# Editing an antibody against a bacterial iron-trafficking protein

The target is the probable Fe(2+)-trafficking protein of *Stenotrophomonas maltophilia*. The binder is an antibody Fv, numbered sequentially along each chain. All structures and binding outcomes here are computed, not measured.

Target: MSRTVFCQYEQRDAEGLDFVPYPGELGQRIFNNIGKQAWAAWLAHQTMLINENRLSPRTPEHRAFLEGELVKFLFEKDAEKPAGFTPEA

Starting design: VH: QVQLVQSGAEVKKPGSSVKVSCKASGYTFTDYLIEWVRQAPGQGLEWMGIINPEDGDKDYNQRFKGRVTITADESTSTAYMELSSLRSEDTAVYYCAREPIRTGISLDLWGQGTLVTVSS VL: DIVMTQTPLSLSVTPGQPASISCRSSQSAVWFGGLTKFHWYLQKPGQSPQLLIYEVSKRFSGVPDRFSGSGSGTDFTLKISRVEAEDVGVYYCMQETPYQSTFGQGTKLEIK

The predicted pose of the binder on its target:
């Protein structure tokens, strides 16, 4: 039986995940707030990050980097990041 | 040819430390994680921790909190596991094993094991 | 913590007969973005463990096709279609998560 969540990434109701995809509070946050399609988009992005940066999710520093990128991708919009651009620089 | 060779058996007193070495040969050391697993006599396998030899990033089974240290020396292709404050229940065979970093294959190569006996 | 429970703990089999070993995880084994990092190892008498099956059902190089793995979610099974004398030893299931590797308690397989 599939479940429905309001997906924070897509800003609409979407089919939810079948299982908690990650340990701890972050995993529960994803399970409650992210749809299957948004999660698949993150997984594709994560694969790119792993390959480009030679990462392993099995060890804590690499995992922390990937978790940070996960939060940015799924829960934070790019338009809300500080631009930092200064034309007179 | 492709192998993990561990240091020899050790007999230790309670309260002391042991450091087991695991020398890799025949493959690119930094392409694999190294995991440490122990097996008490007549018992099953217990995971101890993991290290990425490329940058030293590591993690431990919390049950050994503060007693285990895992390191790797890329220049000698050798990983080490040190267990401190030894107790009689730490008597076990200690294995190192490798896991490819970016594939689904698991621990595909194991060392021969190192028996550590802790007795007074 | 994840607990991996194997059944049976001991198995005595006539050569040529099938064997089946079950392993149940206390939590779902679907991690790493939807991958099931669930594996089977054999430790023959006096030897180090050796990989048999990885990612639920994939046979490692050199493993005979009489070994097969299956399962999903929390329940996994290793089957040997025809047990041979060289199959004796202790079979362990294992799950990888981002934070740890966890082994089952082992199933000893003996020949009758």

The starting design surrounds R58, on a target loop, with salt bridges from heavy E35, heavy E99 and light E96. Heavy D31 and E54 pair with target R54, and heavy D59 with target R63. Light CDR-L1 rests on another target loop, spanning F19 to P23.

Each mutant is compared with the baseline, the best design so far.

## 1. Heavy E35Q, light P98K and Y99W

The binder receives heavy E35Q with light P98K and Y99W. The predicted outcome is a large decline in binding.

Heavy Q35 lacks the charge that paired with target R58. Light P98 lay against target Y22 and P23, and light Y99 hydrogen-bonded to target E67. Any of these changes could matter, but the mutant's placement is too uncertain to tell. The starting design stays.

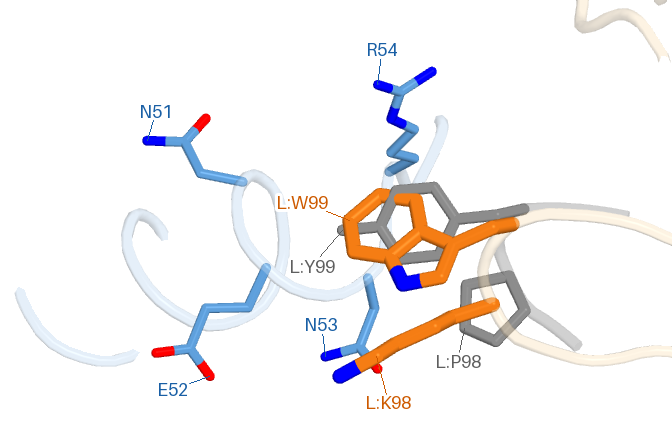
Light Y99W and P98K near target N51 to R54, with the old binder overlaid on the new pose (old side chains gray, new orange, target blue). Each close-up shows one of several predicted models, with close polar atoms joined by dashes; only those that persist from model to model count as bonds in the text.

## 2. Light A29P and V30Y

In the light A29P and V30Y mutant, predicted binding is stronger than the baseline's.

Light V30 touched target F19, whereas the larger Y30 lies against target P21 and Y22, rings that suit an aromatic partner. Light P29 only grazes the target, though it may stiffen its own loop. Neither edit is tested alone, and both carry forward.

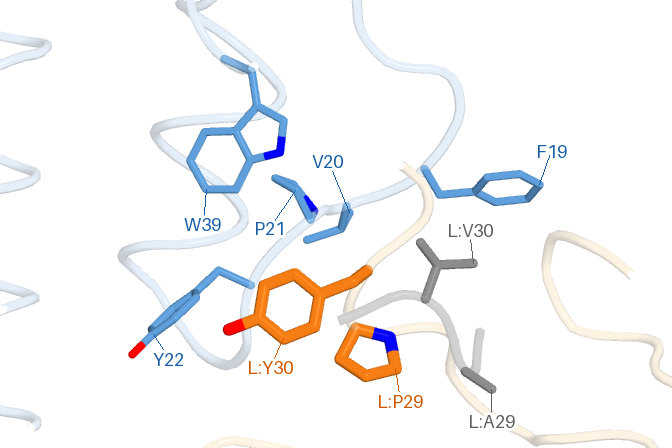
Light V30Y and A29P beside target F19 to Y22 and W39.

## 3. Light Y30E and W31R

Set against the baseline, light Y30E with W31R is predicted to outperform it.

Light E30 settles against target F19, previously touched by light W31, while light R31 only skims the surface. The gains appear nearby: the light G33 backbone hydrogen-bonds to target P21 and Q46, and light L35 meets that same glutamine. Shedding two bulky rings may let the loop reseat, outweighing contacts lost with target R58 and Y22. This becomes the baseline.

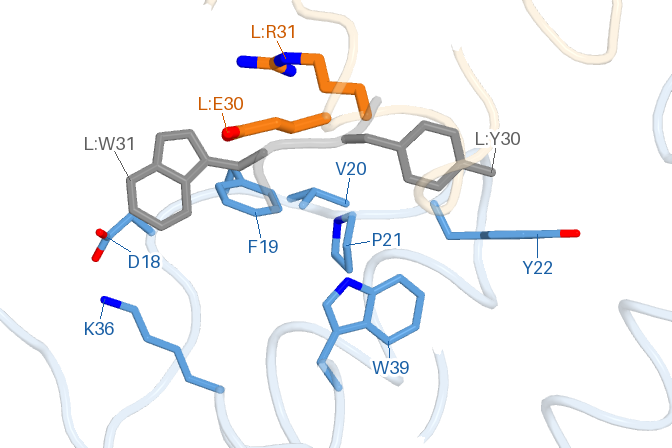
Light Y30E and W31R with target D18 to Y22, K36 and W39.

## 4. Heavy E99R, light E30K and R31Y

Heavy E99R with light E30K and R31Y is expected to make the binder less potent than the baseline.

Heavy E99R replaces a salt bridge to target R58 with a like charge, a plausible penalty. Light K30 still touches target F19, and light Y31 gains contacts with target Y22 and P23. The individual effects cannot be separated here, and all three edits are dropped.

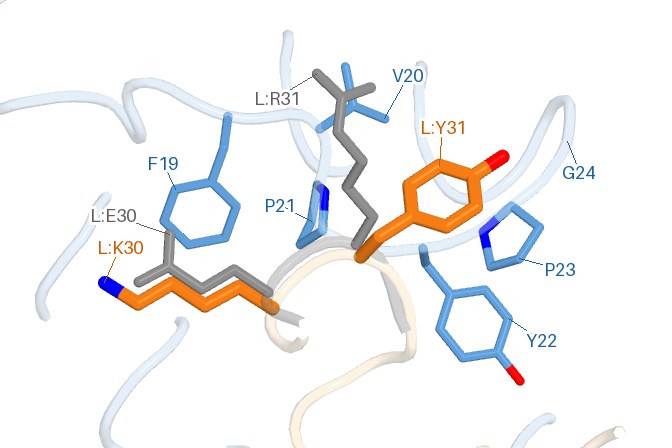
Light R31Y and E30K along target F19 to G24.

## 5. Heavy I101V and light F60L

From heavy I101V with light F60L, essentially no effect on affinity is expected.

The smaller heavy V101 sits against target R54 and L55, which isoleucine only brushed, without evident benefit. Light position 60 makes no lasting contact in either form. The baseline stands.

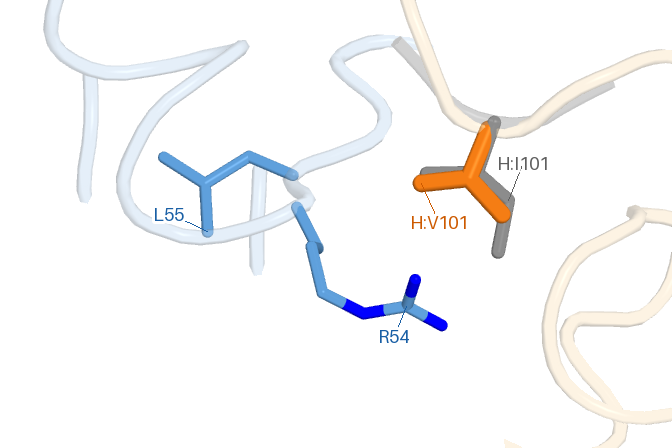
Heavy I101V beside target R54 and L55.

## 6. Heavy G104K and light P29S

Carrying heavy G104K and light P29S, the antibody is predicted to bind much like the baseline.

Neither position engages the target steadily, before or after. Heavy R102 gains a hydrogen bond to the target N51 backbone, to no apparent advantage. Neither edit is kept.

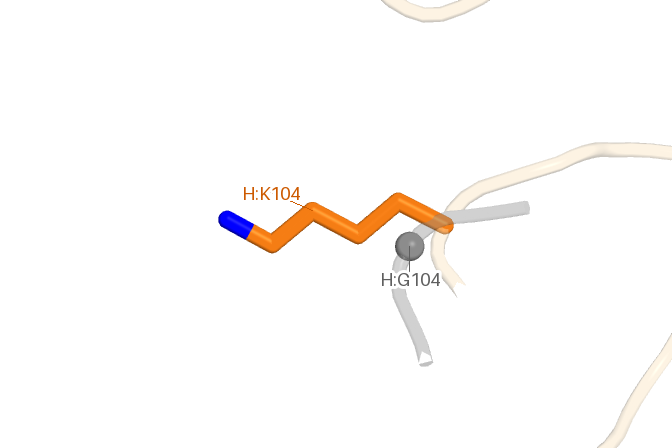
Heavy G104K, with no target residue near enough to draw.

## 7. Light E30K and R31Y

The binder now takes just light E30K and R31Y. The computed outcome is a decline in binding.

Light K30 keeps its contact with target F19 and light Y31 meets target P23, but light G33 loses its hydrogen bond to target Q46, suggesting a less favorable loop position. Since this pair is harmful by itself, mutant 4 cannot establish the cost of heavy E99R. The baseline is unchanged.

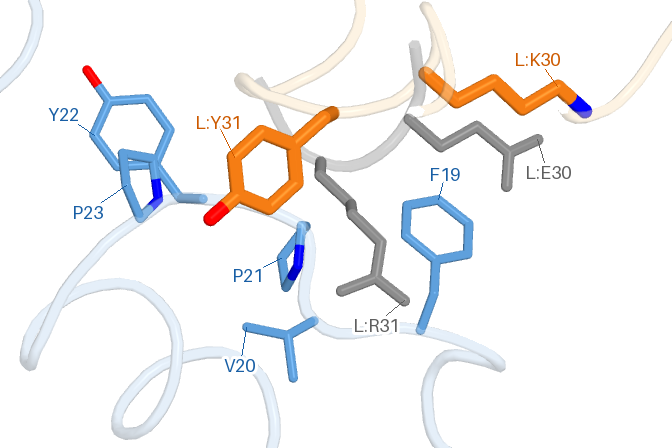
Light R31Y and E30K beside target F19 to P23.

## 8. Heavy I101V and G104K

In the heavy I101V and G104K mutant, modelled binding is about as strong as the baseline's.

Heavy V101 only brushes target R54 to S56, much like the isoleucine it replaces, and heavy K104 finds no steady partner. The pair is set aside.

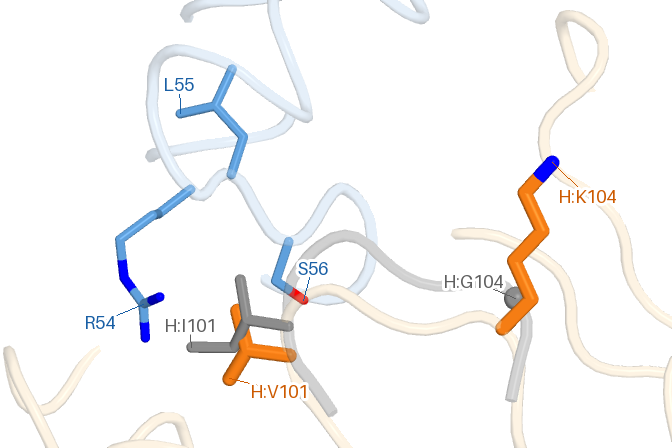
Heavy I101V and G104K with target R54, L55 and S56.

## 9. Light E30Y, R31W and T36I

The set of light E30Y, R31W and T36I is predicted to underperform the baseline.

The restored rings touch target F19 and P23, while light position 36 stays out of steady contact. However, the light G33 hydrogen bonds disappear, as does the contact between light L35 and target Q46. This fits the idea that the rings hinder loop seating, although light T36I may contribute. The edits are discarded.

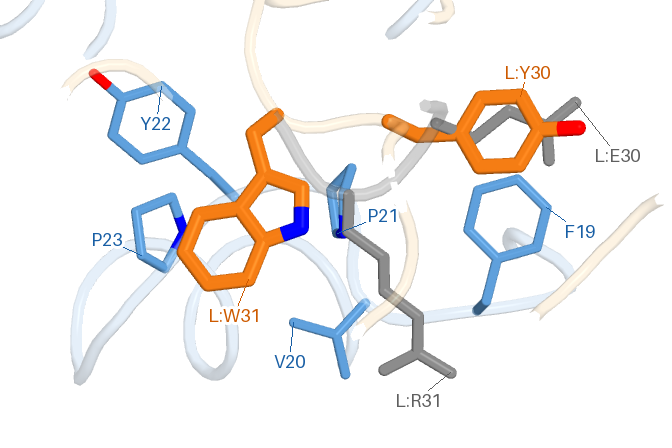
Light E30Y and R31W along target F19 to P23.

## 10. Heavy K58V, light E96Q and Y99Q

Heavy K58V with light E96Q and Y99Q is expected to leave the binder far less potent than the baseline.

Light E96Q removes a charge paired with target R58, and light Y99Q removes a ring lying against target P23 and R63. Heavy K58 had only glancing contacts, making the light edits likelier causes, but no reliable bound structure emerges to check this. The baseline holds.

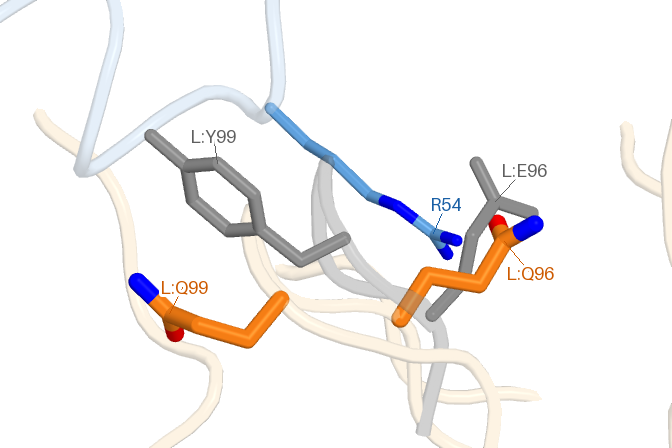
Light Y99Q and E96Q with target R54, the old binder overlaid on the new pose.

## 11. Heavy D55Q and D59Y

The predicted effect of heavy D55Q and D59Y on affinity is detrimental.

Heavy D55 hydrogen-bonded to target H62, which glutamine merely grazes. Heavy D59Y trades a salt bridge with target R63 for a hydrogen bond to the target R58 backbone. The antibody shifts and heavy E35 loses its salt bridge, so one or both aspartates may help hold the orientation. Both are retained.

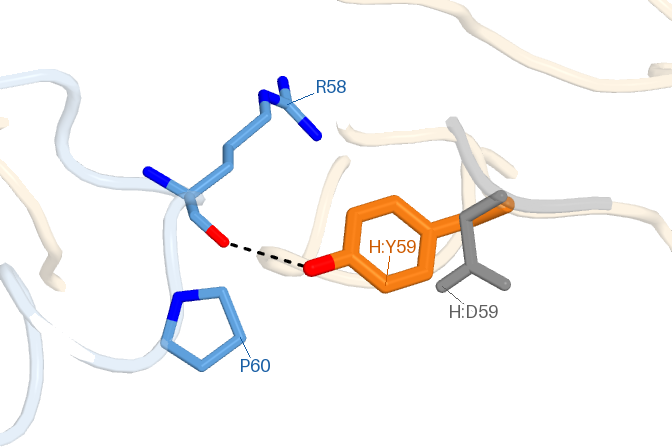
Heavy D59Y near target R58 and P60, the old binder overlaid on the new pose.

## 12. Heavy P100D, I101V and G104K

Carrying heavy P100D, I101V and G104K, the antibody is predicted to bind better than the baseline.

Heavy V101 rests on target R54, and heavy K104 now hydrogen-bonds to the target L55 backbone. Only heavy P100D distinguishes this from mutant 8, yet that position makes no steady contact. Replacing the rigid proline may free CDR-H3 to bring the lysine's amine to a backbone carbonyl. All three edits enter the baseline.

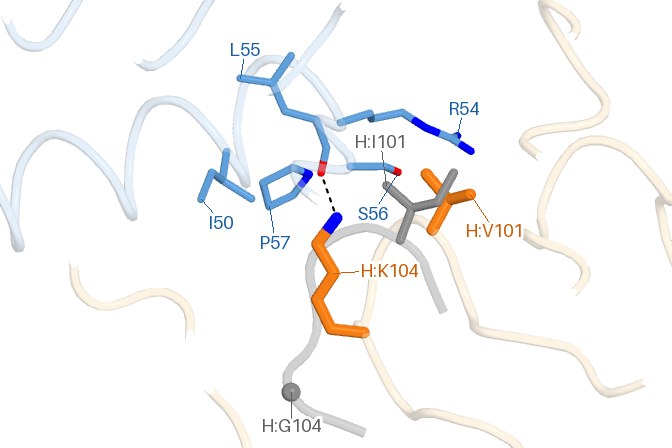
Heavy I101V and G104K beside target I50 and R54 to P57.

## 13. Heavy D57Y and D59L, light L35Y

The edits are heavy D57Y and D59L with light L35Y. The modelled outcome is a steep decline in binding.

Heavy D57 hydrogen-bonded to target T59 and the E61 backbone, while heavy D59 paired with target R63. Small acids probably suit this start of a helix better than bulky, uncharged groups. Light Y35 might also crowd target Q46 and P57, but the new pose is unreliable. Nothing carries forward.

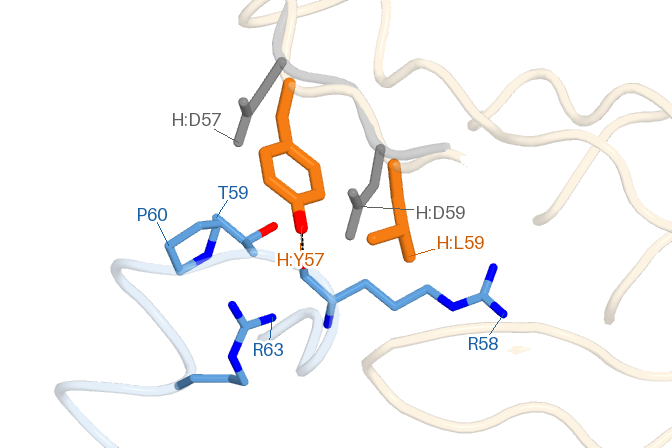
Heavy D57Y and D59L near target R58 to P60 and R63, the old binder overlaid on the new pose.

## 14. Heavy V101I and K104G

In the heavy V101I and K104G mutant, predicted binding is far weaker than the baseline's.

Heavy I101 touches target S56 instead of R54, and heavy G104 has no side chain to reach target L55. Together with mutant 8, this suggests cooperation: heavy D100 helps only alongside one or both of its companion edits. The baseline keeps all three.

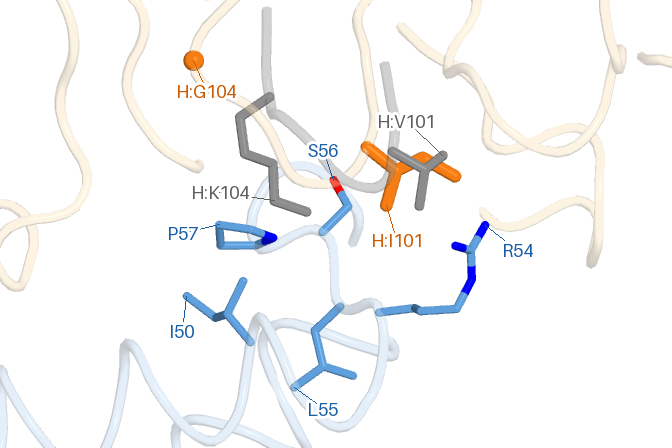
Heavy V101I and K104G with target I50 and R54 to P57.

## 15. Light P29S, F60L and T97S

Against the baseline, light P29S, F60L and T97S together are predicted to fall short.

Light position 97 grazes target R58 in both forms, and the other two lack steady contacts, so the contacts do not explain the decline. The edits are dropped.

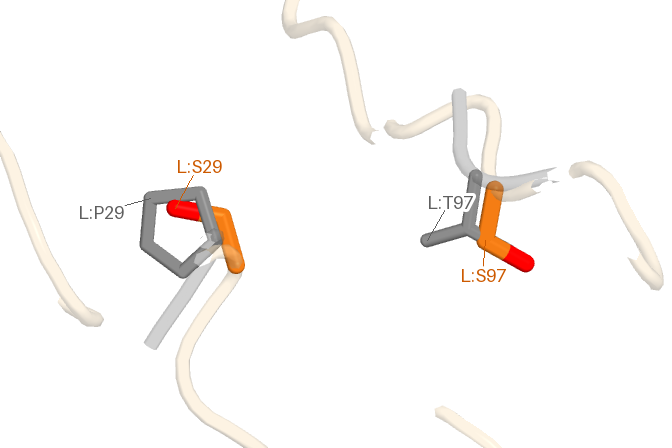
Light T97S and P29S, with no target residue near enough to draw.

## The final design

Mutant 12 is the best overall, with a confidently modelled interface and far better predicted binding than the start. It carries light A29P, V30E and W31R, and heavy P100D, I101V and G104K.

Final design: VH: QVQLVQSGAEVKKPGSSVKVSCKASGYTFTDYLIEWVRQAPGQGLEWMGIINPEDGDKDYNQRFKGRVTITADESTSTAYMELSSLRSEDTAVYYCAREDVRTKISLDLWGQGTLVTVSS VL: DIVMTQTPLSLSVTPGQPASISCRSSQSPERFGGLTKFHWYLQKPGQSPQLLIYEVSKRFSGVPDRFSGSGSGTDFTLKISRVEAEDVGVYYCMQETPYQSTFGQGTKLEIK

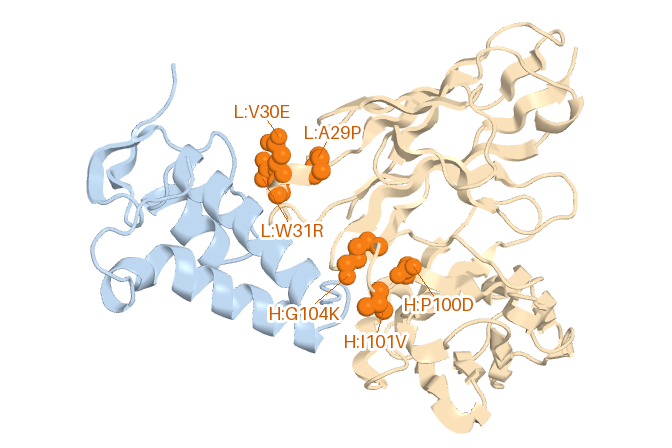
The final complex, with the target pale blue, the binder pale orange and side chains changed from the start as orange spheres.

## What this target wants

The predictions favor acids facing the target's arginines: heavy E35, heavy E99 and light E96 around target R58, heavy D31 at target R54, and heavy D59 at target R63. They also favor keeping heavy D57 for hydrogen bonds, and light L35 and Y99 for packing. Support comes from contacts and combined edits, so individual contributions remain uncertain.

In the loops, the predictions prefer polar light E30 and R31 together, apparently letting the light G33 backbone reach target P21 and Q46. Heavy D100, the compact V101 and the long hydrogen-bond donor K104 are best kept as a set.

The modelled results argue against removing the acids around target R58 and R63, placing bulky groups at heavy 57 and 59, or returning an aromatic ring to light 31.